Designing a minibinder against a Bacteroidota acyl-CoA thioesterase

The target is an acyl-CoA thioesterase from Bacteroidota, a type of enzyme that cleaves acyl groups from coenzyme A. The site consists of a beta strand available for pairing, a neighbouring helix, and nearby strands and loops.

Target sequence: MKILYKPEIRFADIDSYGIVHNANFLIYFEQSRIRLFKEIAGGWDWSESGVLVARQEVNYKHPVRLGDELEIEVWVENLGRKSITCAYKAYISKGGEQILCAESSTVIVCYNNKSGNTIEVPGVWKTAIESLKLIRNSEHY

Starting minibinder, 64 residues: GEAETTEGPVRVKDRTDDDGKKYRTLIFEAPKDYKLAKDEDSGESYMSEQAYNILLDEVKKLMQ

Predicted structure:
Amino acid sequence: MKILYKPEIRFADIDSYGIVHNANFLIYFEQSRIRLFKEIAGGWDWSESGVLVARQEVNYKHPVRLGDELEIEVWVENLGRKSITCAYKAYISKGGEQILCAESSTVIVCYNNKSGNTIEVPGVWKTAIESLKLIRNSEHY
Amino acid sequence: GEAETTEGPVRVKDRTDDDGKKYRTLIFEAPKDYKLAKDEDSGESYMSEQAYNILLDEVKKLMQ
């Protein structure tokens, strides 16, 4: 299964040179991750436990401009005992060609809201990730 | 050949791939005691939004 997100690029996202601010990619990746978690954790009670962002890495490879058709794919790169590594690739389409604009990873850590302690990745999340075939290891990540 | 910033939770590196093409890498590592800012919204959204605001501020400083 592929999880795809097409952010709406807004004029406020653009710098004075006509390029999407690097910081706005972080919003786009967050929205992609929310879509991933709708598939693996739909119906989850976030008042009891959730996730923390422990690490974010982004490689900015090609500028994105207003009017570009940006699409982001998100998947699970690694499933740890208490952590999930989400990976992303962001592409634009020009003349029928895809151009890689950015690639990223996010390490999230599971935790219990009441205790404040880290916890193991829920078994139901692991089952969903496996059954939906969302795990993919990138050699160039 | 990589440039790094020295302090804070956000670092920027200038890198070159195997083909000689240059790109920039941003790295954020949350401090160990980083936690939810609010619980009014979905826990994931607020956690990501707070981390995002920290990242935004640091990236704006580093991008010039």

All structures and binding effects here come from computation, and none has been measured.

At the start, the binder's second strand runs along the target's strand. Binder Arg24, Leu26, Phe28 and the adjoining loop residue Ala30 make backbone hydrogen bonds with target Tyr60, Val58, Gln56 and Ala54, respectively. The binder's helix rests against target Asn22, Ala23, Leu26 and Ile27. Each round makes mutations in the parent sequence, meaning the best binder so far.

Q: Is predicted binding to the target enhanced by alanine in place of Val59?

A: No, it is essentially unaltered, and the parent sequence stays. Val59, on the binder's helix, packs against target Ala23, whereas the smaller alanine only grazes target Ala23 and Leu26. Elsewhere, binder Leu26 gains contact with target Leu26 while binder Phe28 loses target Val53, so gains and losses may cancel.

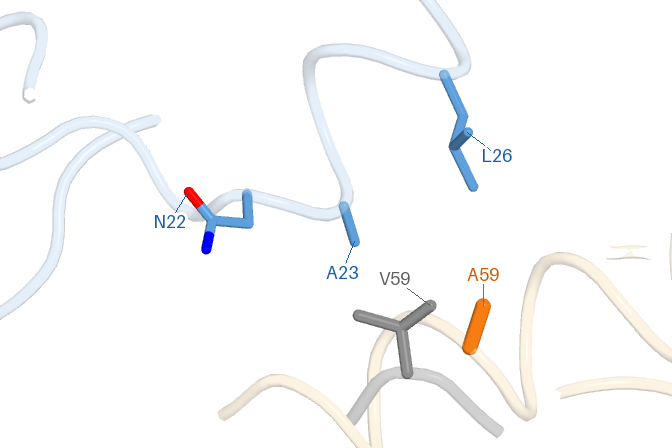
Alanine in place of Val59 near target Asn22, Ala23 and Leu26, with the old side chain gray, the new one orange and target residues blue. In every panel, a dashed line is a polar contact in that particular model; the description keeps to bonds found in a majority of the models.

Q: Does isoleucine in place of both Glu29 and Met63 weaken or strengthen the binder's modelled grip?

A: Neither; the predicted grip is essentially unchanged, and the mutations are not kept. In the parent, strand residue Glu29 forms a salt bridge with target Arg55, and Met63, just past the helix, touches target Asn22. The variant cannot be placed reliably, so contacts do not explain the tie.

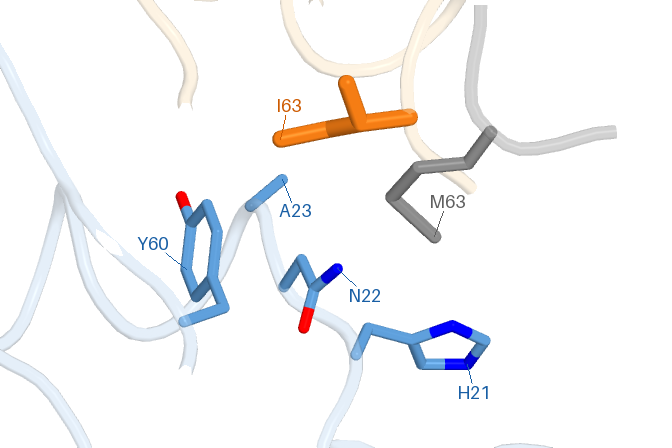
Isoleucine in place of Met63, with target His21, Asn22, Ala23 and Tyr60.

Q: With leucine in place of Arg24, asparagine in place of Phe28 and tryptophan in place of Ala30, is the design a stronger predicted binder?

A: No, it is predicted to be weaker, and the parent stands. All three positions make backbone bonds to the target's strand. The variant's placement is uncertain, but polar asparagine may sacrifice the packing against target Val53, and tryptophan may crowd target Ala54.

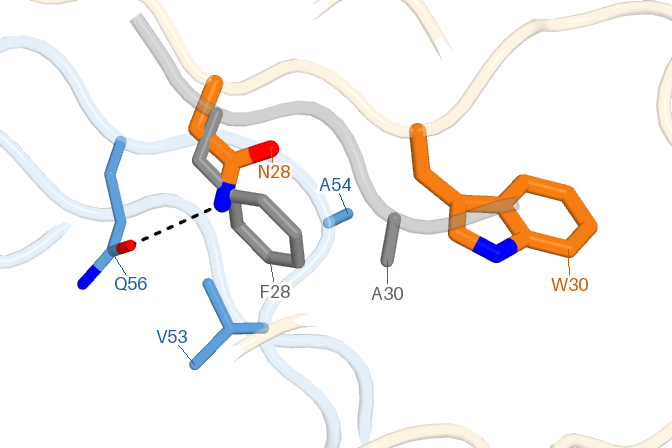
Asparagine in place of Phe28 and tryptophan in place of Ala30, with target Val53, Ala54 and Gln56.

Q: Do valine in place of Arg24 and tryptophan in place of Val59 reduce the computed affinity?

A: Yes, computed affinity falls, and both are dropped. Binder Arg24 bonds to target Tyr60 through its backbone, which valine could also do. Tryptophan may be too large where the binder's helix meets target Ala23, but no dependable structure supports this, and either mutation could be responsible.

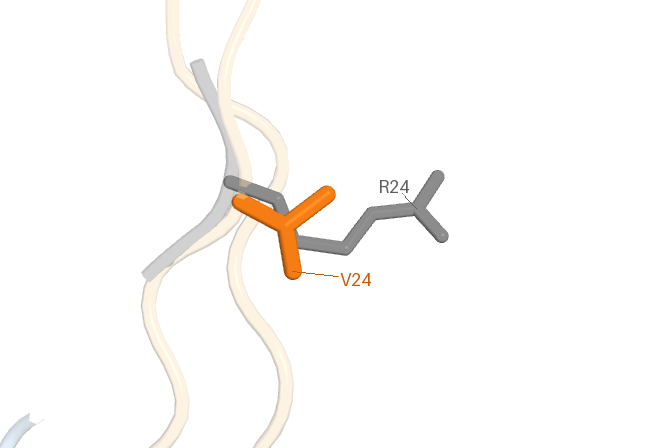
Valine in place of Arg24, with no target residue near enough to draw.

Q: Could isoleucine in place of Thr25, with phenylalanine in place of both Leu26 and Tyr52, weaken the modelled interaction?

A: Yes, weakening is predicted, so the parent remains. On the binder's strand, Thr25 hydrogen-bonds to target Asn59 and Leu26 lies against target Tyr60. On its helix, Tyr52 meets target Ile27. Isoleucine lacks threonine's hydroxyl, and a ring at position 26 may fit poorly, although the new contacts are unresolved.

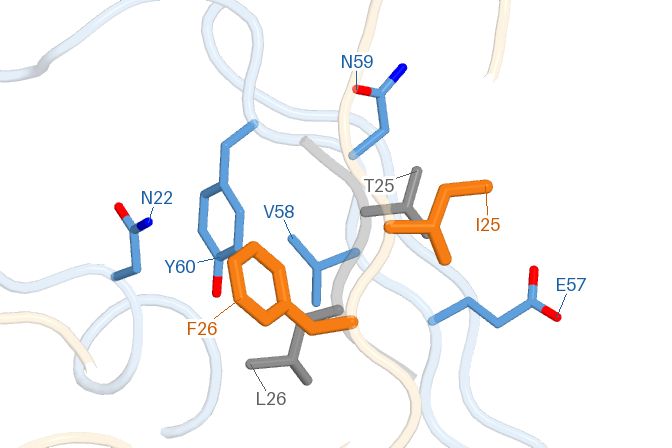
Phenylalanine in place of Leu26 and isoleucine in place of Thr25, with target Asn22 and Glu57 through Tyr60.

Q: Is predicted binding enhanced by tyrosine in place of Leu26, with asparagine in place of both Arg15 and Ser48?

A: No, predicted binding is diminished, and nothing is kept. Arg15, on the binder's first strand, only brushes target Glu57, and loop residue Ser48 has no lasting contact. Suspicion therefore falls on position 26, in the middle of the paired strand, though there is no trustworthy pose to check.

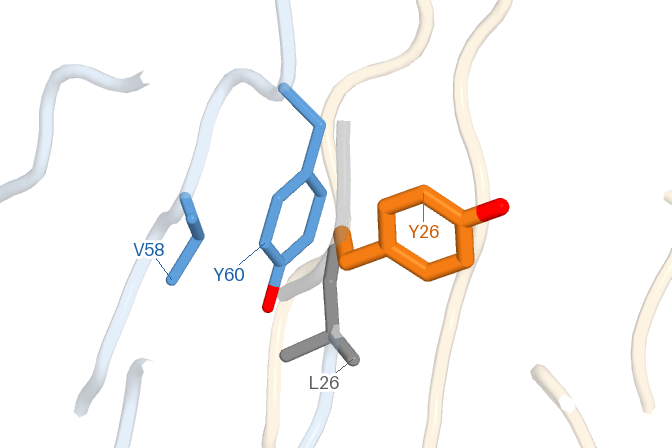
Tyrosine in place of Leu26, with target Val58 and Tyr60.

Q: Do proline in place of Phe28, methionine in place of Leu36 and serine in place of Tyr52 make a stronger predicted binder?

A: No, a weaker one is predicted, and it is set aside. Its bound arrangement is unclear. Proline has no backbone amide hydrogen and could disrupt pairing with target Gln56, while serine offers target Ile27 little to pack against. Binder Leu36, in a loop, only skims target Leu52 and Tyr111 in the parent.

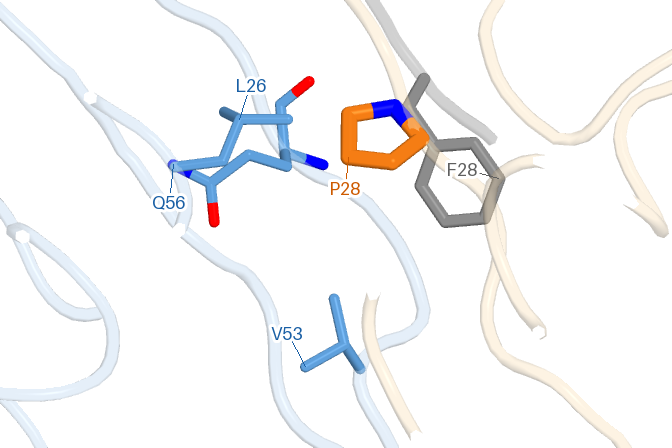
Proline in place of Phe28, with target Leu26, Val53 and Gln56.

Q: Do serine in place of Arg24, asparagine in place of Ala30 and threonine in place of Lys35 reduce the expected affinity?

A: Yes, expected affinity drops, leaving the parent unchanged. Binder Arg24 and Ala30 hold the ends of the pairing, at target Tyr60 and Ala54, while loop residue Lys35 has no stable partner. The ends may loosen, but the variant is too uncertainly positioned to tell.

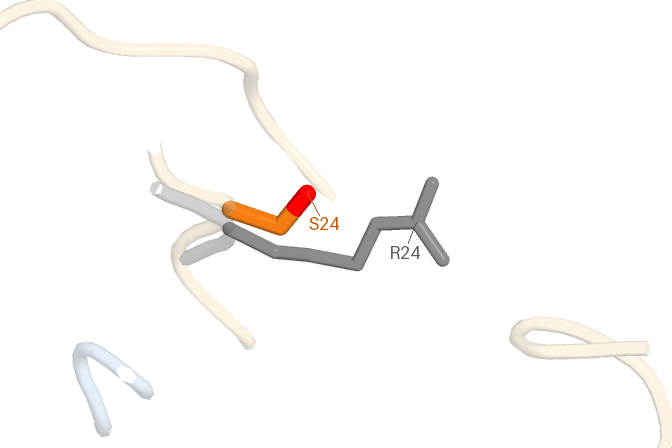
Serine in place of Arg24, with no target residue within drawing range.

Q: Could phenylalanine in place of Tyr52 and isoleucine in place of Leu56 weaken the modelled interaction?

A: Unlikely; they are predicted to strengthen it, and this becomes the parent sequence. Both sit on the binder's helix. Phe52 keeps target Ile27 and adds Glu30, while Ile56 keeps target Ala23 and adds Leu26 and Ile27. Broader nonpolar packing between the helices plausibly helps, with the credit belonging to the pair.

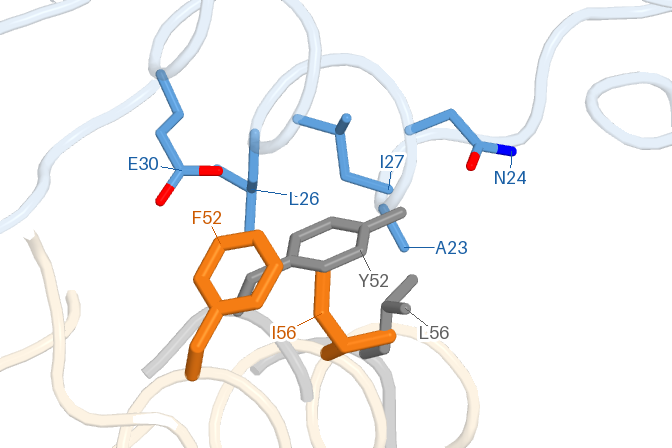
Phenylalanine in place of Tyr52 and isoleucine in place of Leu56, with target Ala23, Asn24, Leu26, Ile27 and Glu30.

Q: Is predicted binding enhanced by phenylalanine in place of Tyr46, leucine in place of Phe52 and alanine in place of Val59?

A: No, it is predicted to diminish, and the parent holds. Binder loop residue Tyr46 lightly touches target Leu52. Binder Phe52 covers target Ile27 and Glu30, and binder Val59 covers target Ala23 and Leu26. Shrinking both helix residues may thin this packing, though the variant yields no reliable geometry.

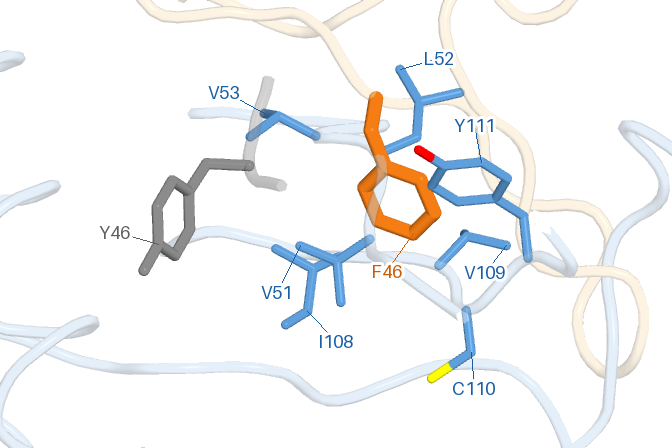
Phenylalanine in place of Tyr46, overlaid on the parent's pose, with target Val51 through Val53 and Ile108 through Tyr111.

Q: Do leucine in place of Phe28, glutamine in place of Glu29 and phenylalanine in place of Met47 weaken or strengthen the modelled grip?

A: They strengthen the predicted grip, and all three are carried forward. Binder Leu28 keeps the backbone bond and packing with target Gln56, and meets target Leu26 instead of Val53. Binder Gln29 trades the salt bridge for hydrogen bonds to target Arg55 and the backbone of target Ala54. A better-fitting strand may outweigh two losses: binder loop position 47 lets go of target Val53, and binder Leu55 leaves target Leu26.

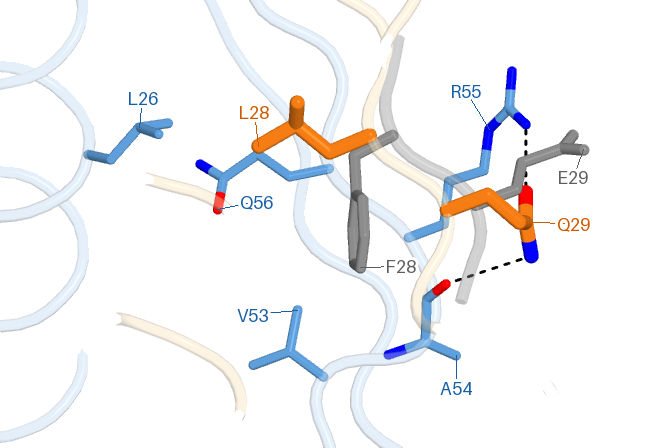
Leucine in place of Phe28 and glutamine in place of Glu29, with target Leu26 and Val53 through Gln56.

Q: With phenylalanine in place of both Thr25 and Leu26, and tryptophan in place of Phe52, is the design a stronger predicted binder?

A: No, it is predicted to be far weaker and is discarded. The hydroxyl that bonds to target Asn59 disappears, and a ring replaces the leucine lying against target Leu26 and Tyr60. Binder Phe52, now only grazing target Glu30, also grows. Crowding is plausible, but the new contacts cannot be established.

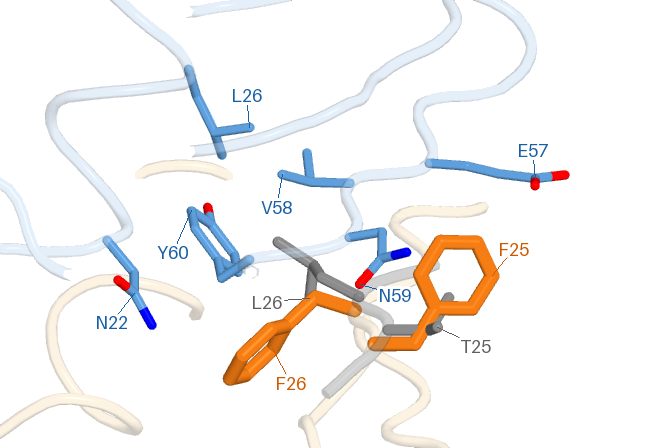
Phenylalanine in place of Thr25 and Leu26, with target Asn22, Leu26 and Glu57 through Tyr60.

Q: Do phenylalanine in place of Leu28, glutamate in place of Gln29 and tyrosine in place of Phe52 reduce the computed affinity?

A: Yes, restoring these starting residues lowers computed affinity, so the parent stays. Binder Phe28 meets target Arg55 instead of Leu26, and binder Glu29 exchanges its hydrogen bonds for the salt bridge with that arginine. Binder Tyr52 bonds to the backbone of target Leu26 and rests on target Glu30. These polar contacts apparently do not repay what is lost.

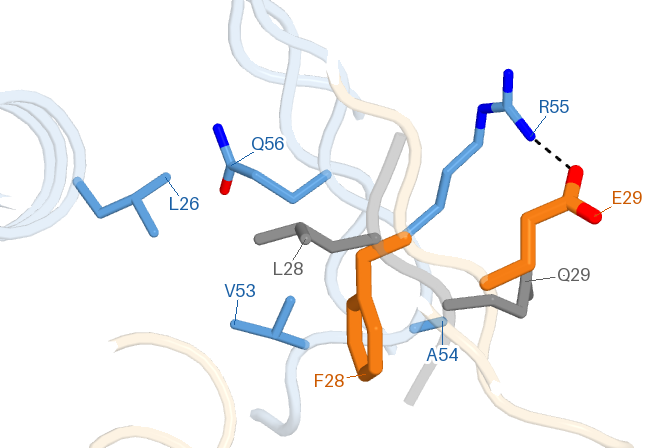
Phenylalanine in place of Leu28 and glutamate in place of Gln29, with target Leu26 and Val53 through Gln56.

Q: Could alanine in place of Leu55 weaken the modelled interaction?

A: Unlikely; it is predicted to strengthen it, and Ala55 enters the parent sequence. Neither side chain at this helix position touches the target consistently. Elsewhere, binder Asp39 gains packing and a backbone hydrogen bond with target Asn117, and binder Phe47 reaches target Ala54. The benefit of this lone mutation seems indirect, perhaps because less bulk lets the binder's loop settle closer.

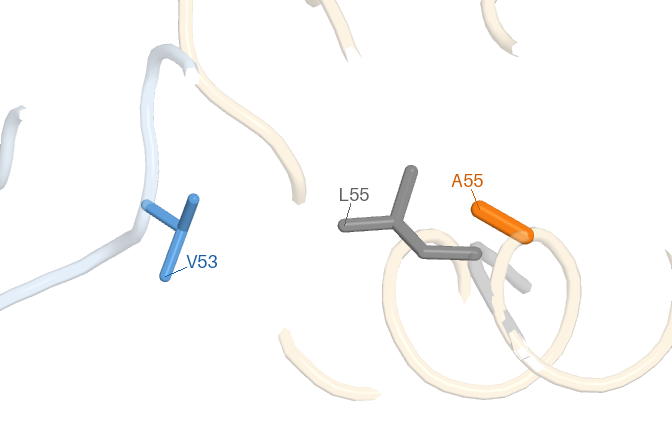
Alanine in place of Leu55, with target Val53.

Q: Is predicted binding enhanced by glutamate in place of Gln29 and threonine in place of Phe47?

A: No, predicted binding is greatly diminished, and neither is kept. Binder Glu29 swaps a hydrogen bond for a salt bridge with target Arg55. Binder Thr47 bonds to the backbone of target Val53 but lacks the ring's packing against that residue and target Ala54. The loop also loses contacts with target Leu52 and Asn117, and binder Glu49 nears the like-charged target Glu30. These costs seem to outweigh a new salt bridge from binder Asp41 to target Arg81.

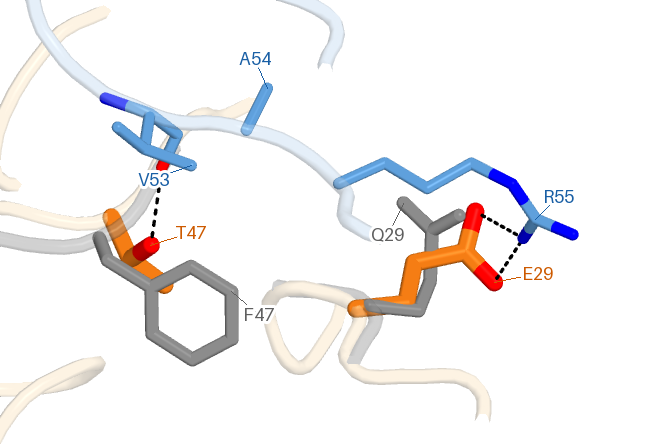
Threonine in place of Phe47 and glutamate in place of Gln29, with target Val53, Ala54 and Arg55.

Q: Do tyrosine in place of Leu26, glutamine in place of Glu44 and leucine in place of Phe52 weaken or strengthen the modelled grip?

A: They weaken the predicted grip sharply, and the parent remains. In that parent, loop residue Glu44 just reaches target Lys82 and Val109, and binder Phe52 now lies against target Val53. No clear pose emerges, but an aromatic ring at binder position 26 again accompanies a loss, suggesting limited room beside target Leu26 and Tyr60.

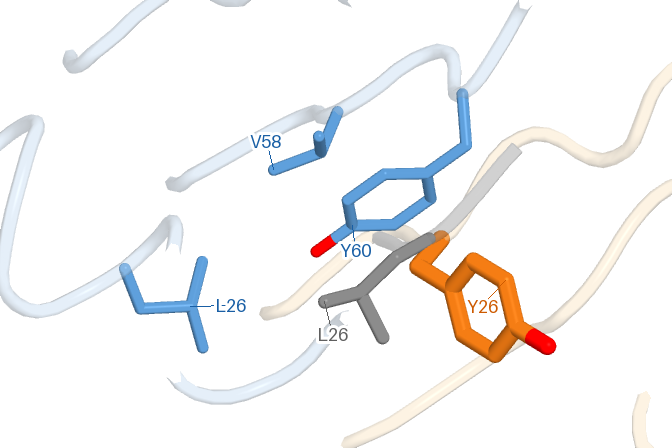
Tyrosine in place of binder Leu26, with target Leu26, Val58 and Tyr60.

Q: Do proline in place of Tyr34, threonine in place of Ser42 and arginine in place of Asn53 make a stronger predicted binder?

A: Yes, it is predicted to be stronger and becomes the parent sequence. In the binder's loop, Ser42 only brushes target Lys82 and Thr118, whereas threonine, with its extra methyl group, packs against target Val109. On the helix, Arg53 turns a position without steady contact into a salt bridge with target Glu30, perhaps offsetting the approach of binder Glu49. Binder Asp41 gains target Lys82, while binder Asp39 loses target Asn117. Position 34 has no persistent contact either way, so its contribution is unknown.

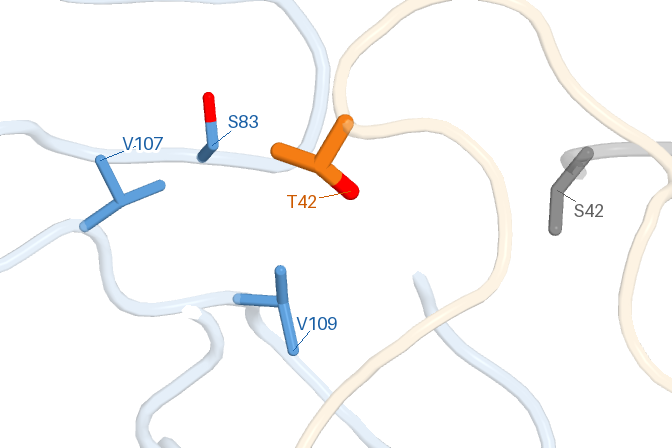
Threonine in place of Ser42, with the earlier binder overlaid on the variant's pose beside target Ser83, Val107 and Val109.

Q: Do glutamine in place of Glu7, proline in place of Glu40 and glutamate in place of Asp41 reduce the expected affinity?

A: Yes, expected affinity falls, and all three are dropped. Binder loop positions 7 and 40 lack stable target contacts before and after. Binder Asp41 nestles against target Gly80, Arg81 and Lys82, bonding to the backbone of the latter two. The longer glutamate makes only a salt bridge with target Arg81, which may be a poor trade. Elsewhere, binder Leu28 loses target Leu26, although binder Ile56 gains target Ile27 and binder Glu49 leaves target Glu30.

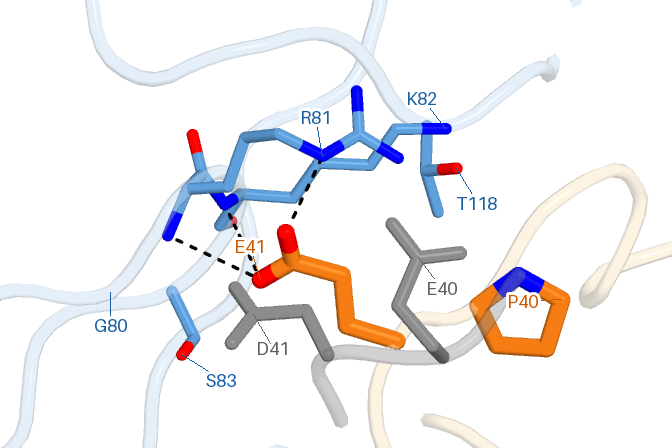
Glutamate in place of Asp41 and proline in place of Glu40, with target Gly80 through Ser83 and Thr118.

The best design overall carries Leu28, Gln29, Pro34, Thr42, Phe47, Phe52, Arg53, Ala55 and Ile56. It is predicted to bind far better than the start, and its interface is modelled with confidence.

Final sequence: GEAETTEGPVRVKDRTDDDGKKYRTLILQAPKDPKLAKDEDTGESYFSEQAFRIAIDEVKKLMQ

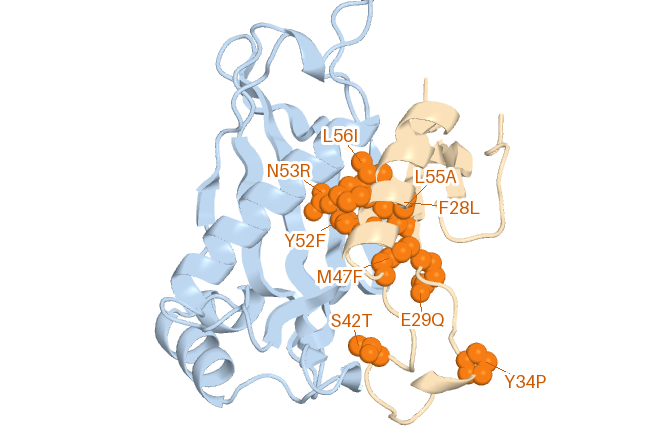
The whole final complex, with the target pale blue, the binder pale orange and side chains that differ from the start as orange spheres.

The predictions favor a binder whose positions 24, 26, 28 and 30 pair through the backbone with the target's strand from Tyr60 to Ala54. Along it, they favor leucines at 26 and 28 against target Leu26, threonine at 25 for target Asn59, and glutamine at 29 for target Arg55.

On the binder's helix, they favor nonpolar Phe52, Ile56 and Val59 against target Val53, Leu26 and Ala23, a small residue at 55, and arginine at 53 facing target Glu30. In the loop, they favor aromatic residues at 46 and 47 over target Leu52 through Ala54, threonine at 42 against target Val109, and a short aspartate at 41 for the backbone of target Arg81 and Lys82.

They disfavor designs with aromatic rings at binder position 26, proline or asparagine at 28, larger residues at 30, or salt bridges gained at the expense of packing and hydrogen bonds. Of the retained mutations, only Ala55 is tested alone, so the others are best read as favorable combinations.